The binder covered a largely helical surface of its target, the bacterial protein known as Plasmid stabilization system, where nonpolar side chains lay among charged ones. The binder was a nanobody, numbered here sequentially along its chain. Nothing below was measured: all structures and effects are predictions.

Target sequence: MGRKIVASEEFHKEFKELIERYVPKRRMNKLILKYETLIKILVDEGEKAITQPYFEKLKGTGDVELYSLRLEKKNPNIRIIFSFWKNHVVLLSAFLEKEVSDYDKAIDKAKKRSSNLHL

Starting nanobody: QVQLVESGGGLVQAGGSLRLSCVVSGSNYSPSEAGWYRQAPGKQRELVAAIKLSGSTNYVDSVKGRFTISKDNAKKTVYLQMNSLKPEDTADYFCNLRPLVVPGEQVWGQGTQVTVSS

Computed backbone of the complex, before any changes:
Amino acid sequence: MGRKIVASEEFHKEFKELIERYVPKRRMNKLILKYETLIKILVDEGEKAITQPYFEKLKGTGDVELYSLRLEKKNPNIRIIFSFWKNHVVLLSAFLEKEVSDYDKAIDKAKKRSSNLHL
Amino acid sequence: QVQLVESGGGLVQAGGSLRLSCVVSGSNYSPSEAGWYRQAPGKQRELVAAIKLSGSTNYVDSVKGRFTISKDNAKKTVYLQMNSLKPEDTADYFCNLRPLVVPGEQVWGQGTQVTVSS
Repeated sequence: MGRKIVASEEFHKEFKELIERYVPKRRMNKLILKYETLIKILVDEGEKAITQPYFEKLKGTGDVELYSLRLEKKNPNIRIIFSFWKNHVVLLSAFLEKEVSDYDKAIDKAKKRSSNLHL
Repeated sequence: QVQLVESGGGLVQAGGSLRLSCVVSGSNYSPSEAGWYRQAPGKQRELVAAIKLSGSTNYVDSVKGRFTISKDNAKKTVYLQMNSLKPEDTADYFCNLRPLVVPGEQVWGQGTQVTVSS
């Protein structure tokens, strides 16, 4: 059985707005396809997927084990922070990575959303 | 839970027009693609028109120039404007959504019947 995907209402809004605002229309379809491909890898492989170059285990996140996926690596540099919980892939925050502070803000947001989901 | 409710079907004479609506309800709604499909008796369900998040559209050849898909994000509604209707367009019309965040979980409406008399 494959894993299930869970995301908060805040993530749904955030990801849609990020794509609509910052991704050129002509690249949008390809980017969404890449997102779907990466999500399928997470669903199929779980934590084993982290060995692939698209994914990264984040350091210094305290008690919450967080990961990052890189959806687009250049202009815009788009990342999603996620976790694994039981049989779920939990999507927590999406952001443009321009500065180190963007990552820190996204991690803080992900931690808050993780605690609010009560999975 | 995402639910789709179609409306706007009915009986119309050939050459006439109808506008189908698909109202999307539920939290966590953000489609990567929305579409209209149709199924005539004894036939397989076929894509009629689709609109992606990017705004790009796709139509089956038999409806190009006659049908227009559109969306209103504020109203969470997907439309199919059907002009120059032909008896061949007679079918059940179904709305379909592909969610952005949770890929592969398509959502279907109950359908609305369109009957075009000659």

Initially, the binder's CDR1 loop lay along the target's Glu9, His12 and Lys16. CDR2 met the target's Glu20, Met28, Asn29 and Ile32, while CDR3 covered a mostly nonpolar patch including the target's Phe11, Phe15 and Tyr35. Each variant was built from, and compared with, the best design so far, called the incumbent.

With N28T and S30A in CDR1, the binder was predicted to bind better. Thr28 kept asparagine's contact with the target's His12, and Ala30 kept serine's with the target's Lys16. Less polar side chains may have been easier to bury, though neither replacement could be credited separately. This variant became the incumbent.

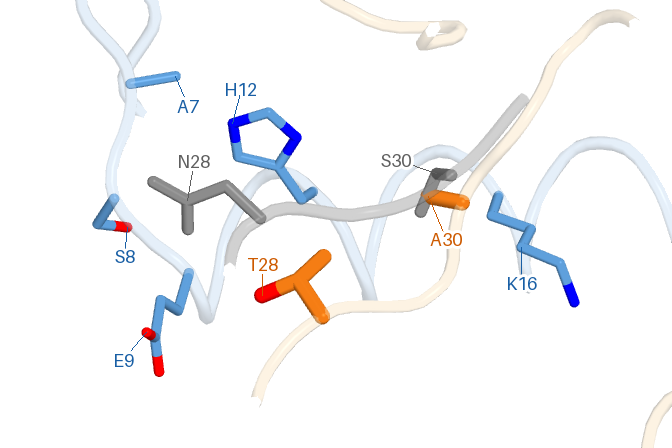
N28T and S30A near target Glu9, His12 and Lys16, with old side chains gray, new ones orange and target residues blue. Dashes in these pictures mark polar contacts in a single prediction; the text follows the consensus of the predictions, so the two can differ.

A30P in CDR1 with L100Y in CDR3 was a large predicted impairment. Leu100 had nestled among the target's Phe15, Lys16, Ile19 and Ile32; tyrosine retained only Phe15 and Ile32, perhaps being too bulky. Position 30 moved from the target's Lys16 to Glu20. The binder's Tyr29 gained a backbone hydrogen bond with target Lys16, but CDR2 lost some packing.

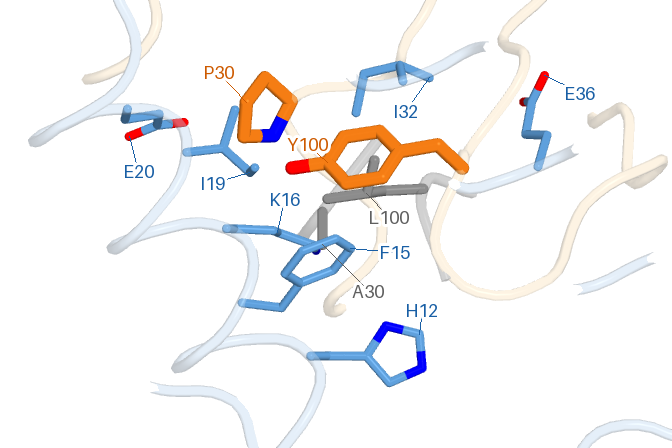
L100Y and A30P near target Phe15, Lys16, Ile19, Glu20 and Ile32.

For modelled binding, Y29W and P31I in CDR1 with P103A in CDR3 were very harmful. No reliable binding arrangement emerged. Tyr29 and Pro31 had contributed little direct contact, whereas Pro103 had rested against the target's Tyr35, Glu36 and Ile39. Losing that ring could have cost both packing and loop rigidity.

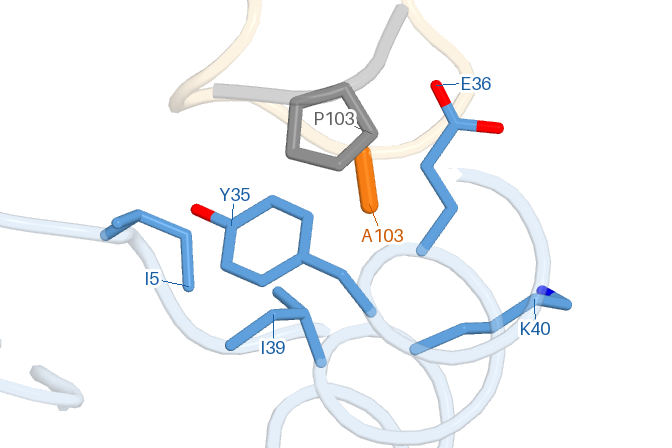
P103A near target Tyr35, Glu36 and Ile39.

Bearing Y29F, S54G and L100N, one in each loop, the binder was expected to bind far less strongly. Its placement became uncertain. Glycine removed the serine side chain at a position that had touched the target's Met28 and hydrogen-bonded to its Asn29, while asparagine brought a polar amide to Leu100's greasy site. Either could have contributed.

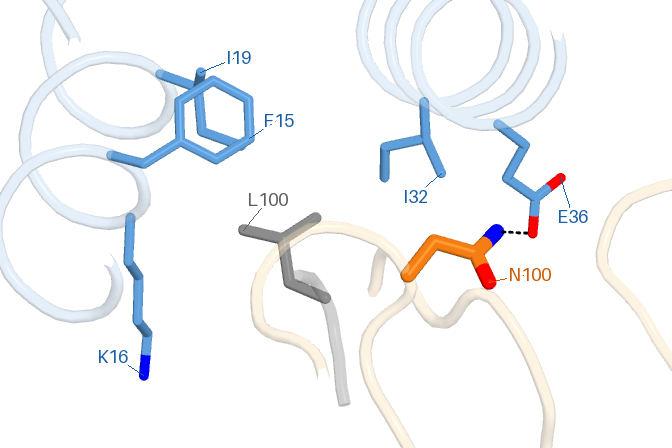
L100N near target Phe15, Ile19 and Ile32.

With Y29F and A30I in CDR1 and K52H in CDR2, predicted binding was worse. Ile30 extended alanine's contact with the target's Lys16 to His12 and Lys13, and His52 settled against the target's Asn29, which lysine had only grazed. However, Phe29 made no lasting contact, and the binder's Leu53 left target Glu20.

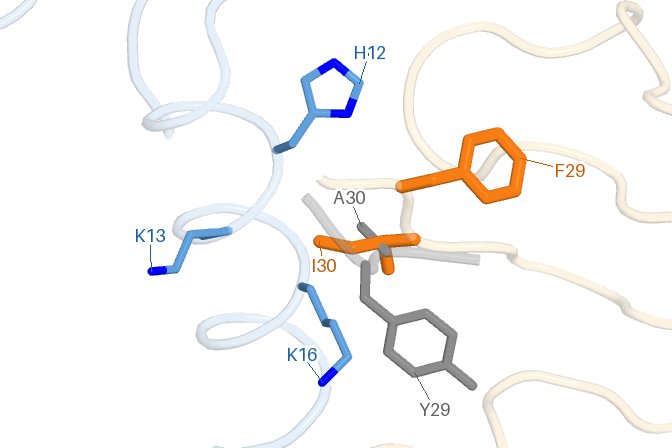
A30I and Y29F near target His12, Lys13 and Lys16.

T28A and A30E in CDR1 with V101P in CDR3 amounted to a severe computed setback. The complex could not be modelled confidently. Val101 had packed against the target's Phe11 and His12 and made a backbone hydrogen bond with its Tyr35. Proline, which restricts the backbone and lacks an amide hydrogen, may have disrupted this, although CDR1 also lost bulk and gained a charge.

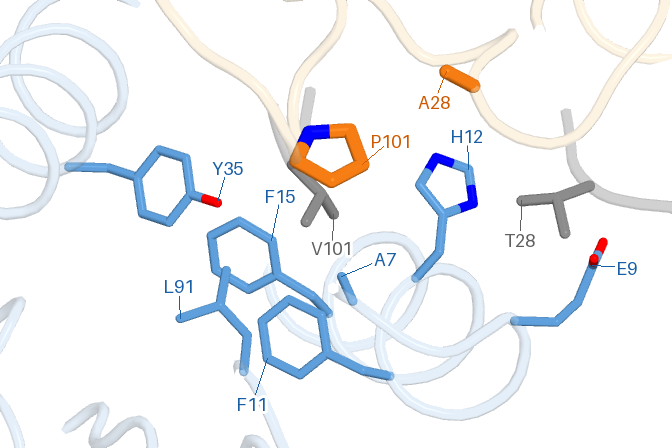
V101P and T28A near target Phe11, His12 and Tyr35.

In the predictions, P31Y in CDR1 with V102Y in CDR3 was highly detrimental. No convincing pose remained. Pro31 had lacked steady target contact, while Val102 had leaned on Ile5 in a target strand. Two large aromatic rings may have been hard to accommodate.

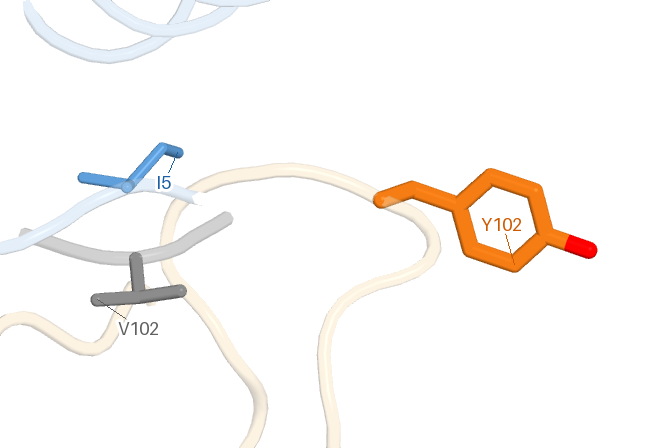
V102Y beside target Ile5, with the variant laid onto the earlier design's pose.

Carrying Y29F, A30T and P31Y, all in CDR1, the binder was predicted to bind much more weakly. Tyr31 reached the target's His12, Lys13 and Lys16, but Thr30 scarcely met Lys16, Phe29 stayed clear, and the binder's Leu53 lost target Glu20 and Met28. New packing in one loop apparently came at another's expense.

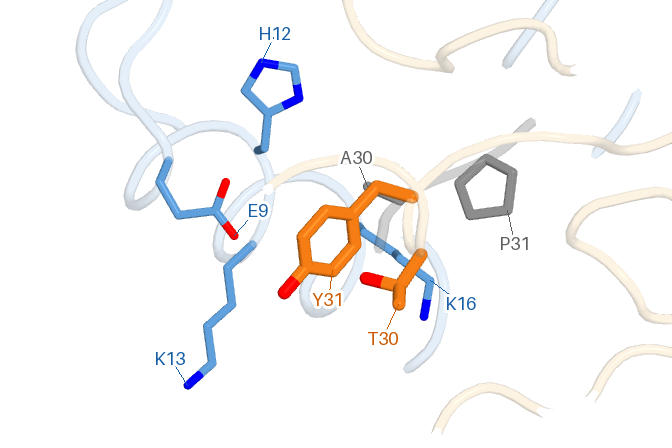
P31Y and A30T near target His12, Lys13 and Lys16.

With P99Q in CDR3, modelled binding was better. Neither proline nor glutamine touched the target steadily, so direct contacts did not explain the gain. Elsewhere, the binder's framework residue Asn73 formed a hydrogen bond with target Glu20; removing proline's constraint may have let the binder settle differently. This variant became the incumbent.

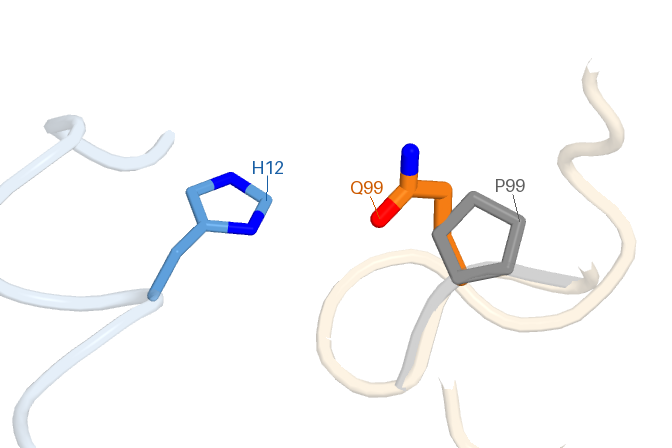
P99Q near target His12.

A30I in CDR1 with K52H in CDR2 was a predicted impairment. Ala30 now touched the target's His12 and Lys16, and isoleucine added Lys13, while His52 again met target Asn29. Against this, the binder's Thr28, Leu53 and Asn73 lost their contacts with target His12, Lys16 and Glu20, respectively.

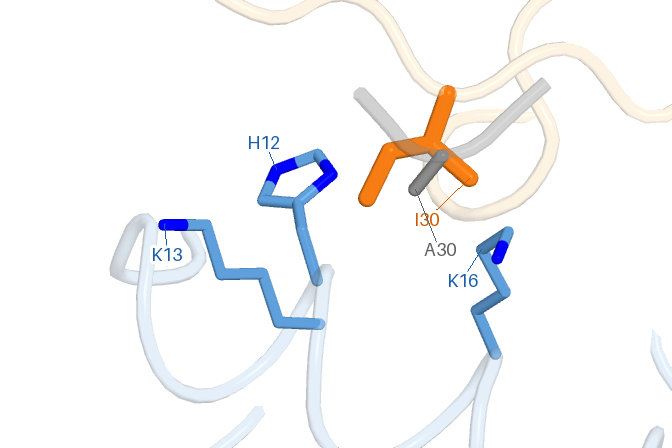
A30I near target His12, Lys13 and Lys16.

For computed binding, A30I alone was essentially inconsequential. Isoleucine touched the target's His12 and Lys16, as alanine had, while the binder's Thr28 and Asn73 again lost their contacts. This pointed to K52H as the likely burden in the preceding variant. The incumbent stayed.

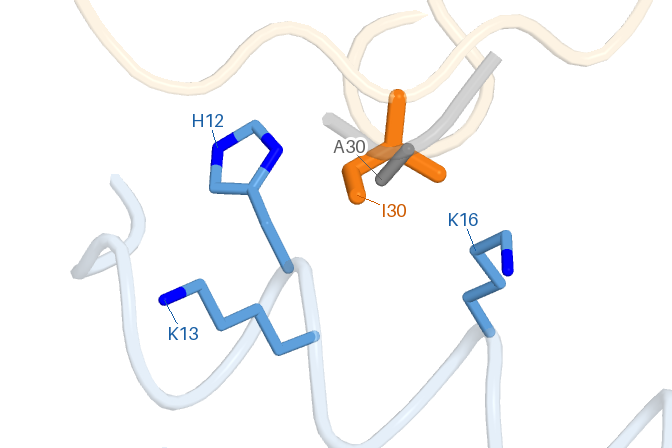
A30I beside target His12 and Lys16.

Bearing L53W in CDR2, the binder was expected to bind far less strongly. Tryptophan touched the same target residues as leucine: Lys16, Glu20, Met28 and Ile32. The binder's Ser32 gained contact with target Ile32, but Ala30, Asn73 and Leu100 each lost a contact, suggesting that the large ring pushed other parts of the binder away.

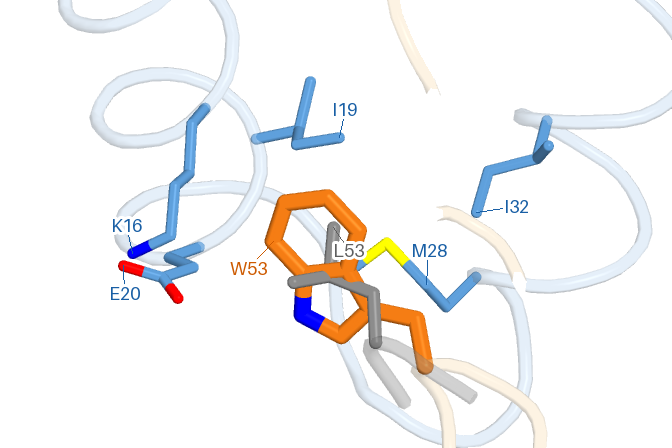
L53W among target Lys16, Glu20, Met28 and Ile32.

With T28L, Y29F and A30I in CDR1, the binder was predicted to bind better. Position 28 traded the target's His12 for Glu9 and Lys13, whose side-chain carbons can support a leucine. Ile30 spanned target His12, Lys13 and Lys16, Phe29 had no stable contact, and the binder's Asn73 lost its hydrogen bond. Since A30I alone had been neutral, the gain probably required at least one of the other replacements. All three entered the incumbent.

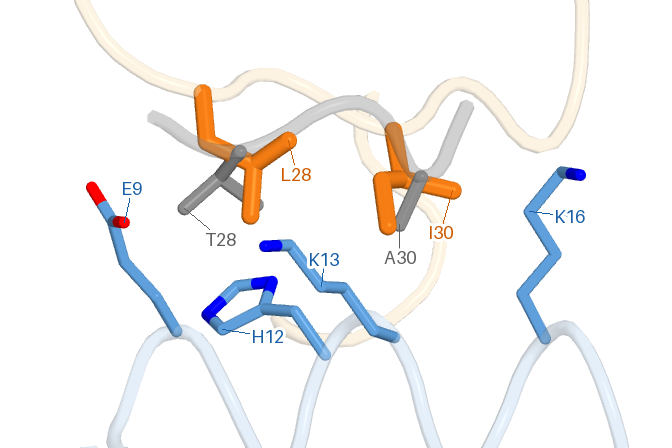
A30I and T28L near target Glu9, His12, Lys13 and Lys16.

L28D in CDR1 was a major modelled impairment. Where leucine had packed against the target's Glu9 and Lys13, aspartate put a negative charge close to Glu9, and the binder shifted. Repulsion between the two acids was a likely cause.

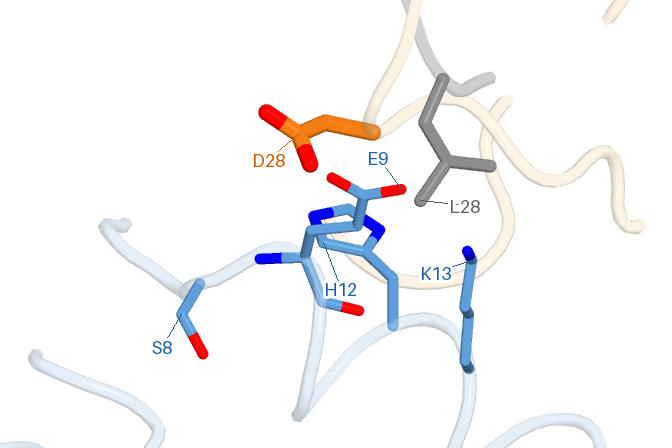
L28D near target Glu9 and Lys13.

For predicted binding, I30V in CDR1 with S54L and S56G in CDR2 was very damaging. The binder had no dependable placement. Both serines had hydrogen-bonded to the target's Asn29, and neither successor offered a hydroxyl, a plausible explanation even though position 30 was trimmed too.

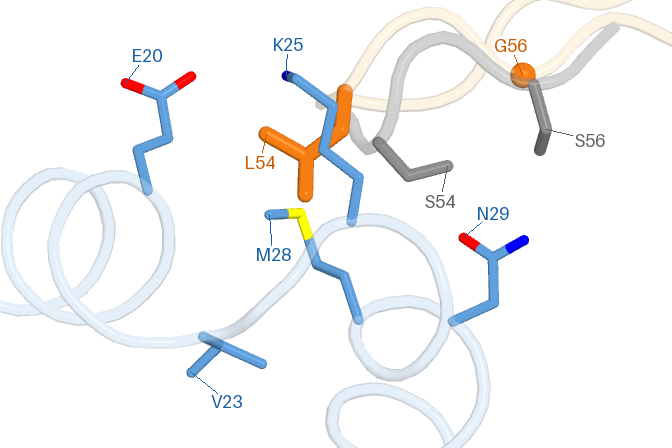
S54L and S56G near target Met28 and Asn29, with the variant laid onto the earlier design's pose.

Carrying Q99L and V101T in CDR3, the binder was computed to bind much less strongly. Its pose was unresolved. Gln99 had only brushed the target's His12, whereas Val101 had packed against it and Phe11. Threonine resembles valine in shape, but its hydroxyl may have suited that aromatic setting poorly; the two effects were not separated.

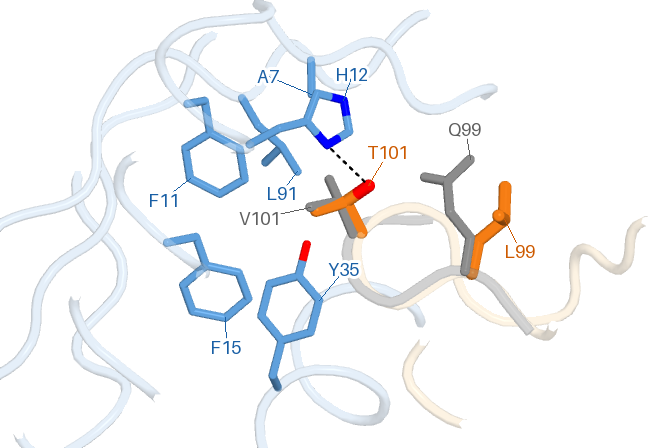
V101T and Q99L near target Phe11, His12 and Tyr35.

With L53W in the current incumbent's CDR2, predicted binding was far worse. This time no trustworthy complex emerged, reinforcing the inference that the space among the target's Lys16, Glu20, Met28 and Ile32 fitted leucine better than tryptophan.

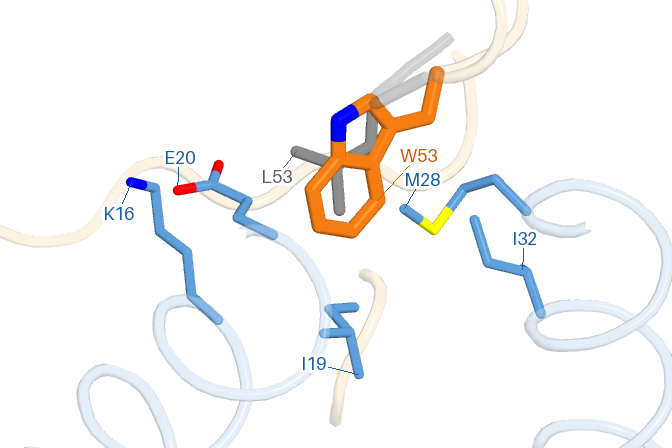
L53W near target Lys16, Glu20, Met28 and Ile32.

L28Q and I30H in CDR1 with L100P in CDR3 brought a steep predicted decline. No pose could be assigned with confidence. Two aliphatic side chains along the target helix became polar, and proline replaced the leucine that had reached target Phe15 and Ile19, so no single cause stood out.

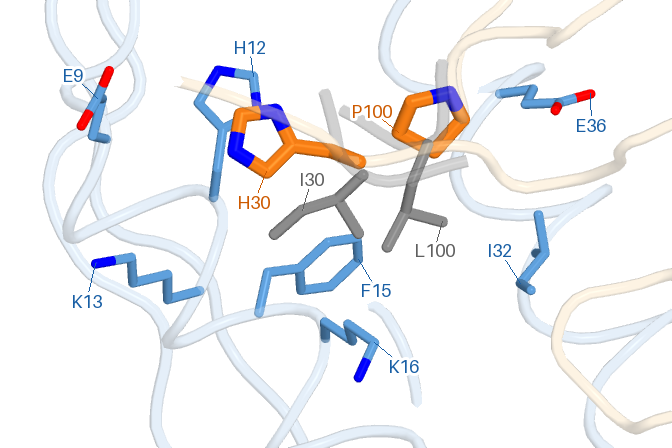
I30H and L100P near target His12, Phe15, Lys16 and Ile32, with the variant laid onto the earlier design's pose.

The best design overall differed from the start by N28L, Y29F, S30I and P99Q. It was predicted to bind far better, with a confidently modelled interface.

Final nanobody: QVQLVESGGGLVQAGGSLRLSCVVSGSLFIPSEAGWYRQAPGKQRELVAAIKLSGSTNYVDSVKGRFTISKDNAKKTVYLQMNSLKPEDTADYFCNLRQLVVPGEQVWGQGTQVTVSS

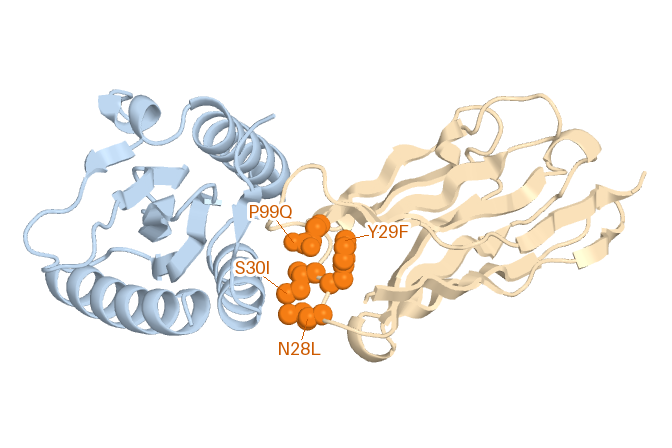
The final complex, with the target pale blue, the binder pale orange and side chains that differ from the start as orange spheres.

Against this target, the predictions favored moderately sized nonpolar side chains supported by a few hydrogen bonds. In CDR1, that meant Leu28 against target Glu9 and Lys13, with isoleucine or alanine tolerated at position 30. In CDR2, it meant Leu53 against target Met28 and Ile32, with Ser54 and Ser56 bonding to target Asn29. The favored CDR3 had glutamine rather than proline at position 99 and kept Leu100, Val101, Val102 and Pro103 on the target's nonpolar patch. Every variant that altered those four fared far worse, though always with other replacements present.

The predictions argued against an acid at binder position 28, tryptophan at 53 and probably histidine at 52. Less conclusively, they discouraged replacing Pro31, removing the hydroxyls at 54 and 56, or adding bulk or polarity at 100 to 102. They favored keeping all three loops seated together over gaining contacts in just one.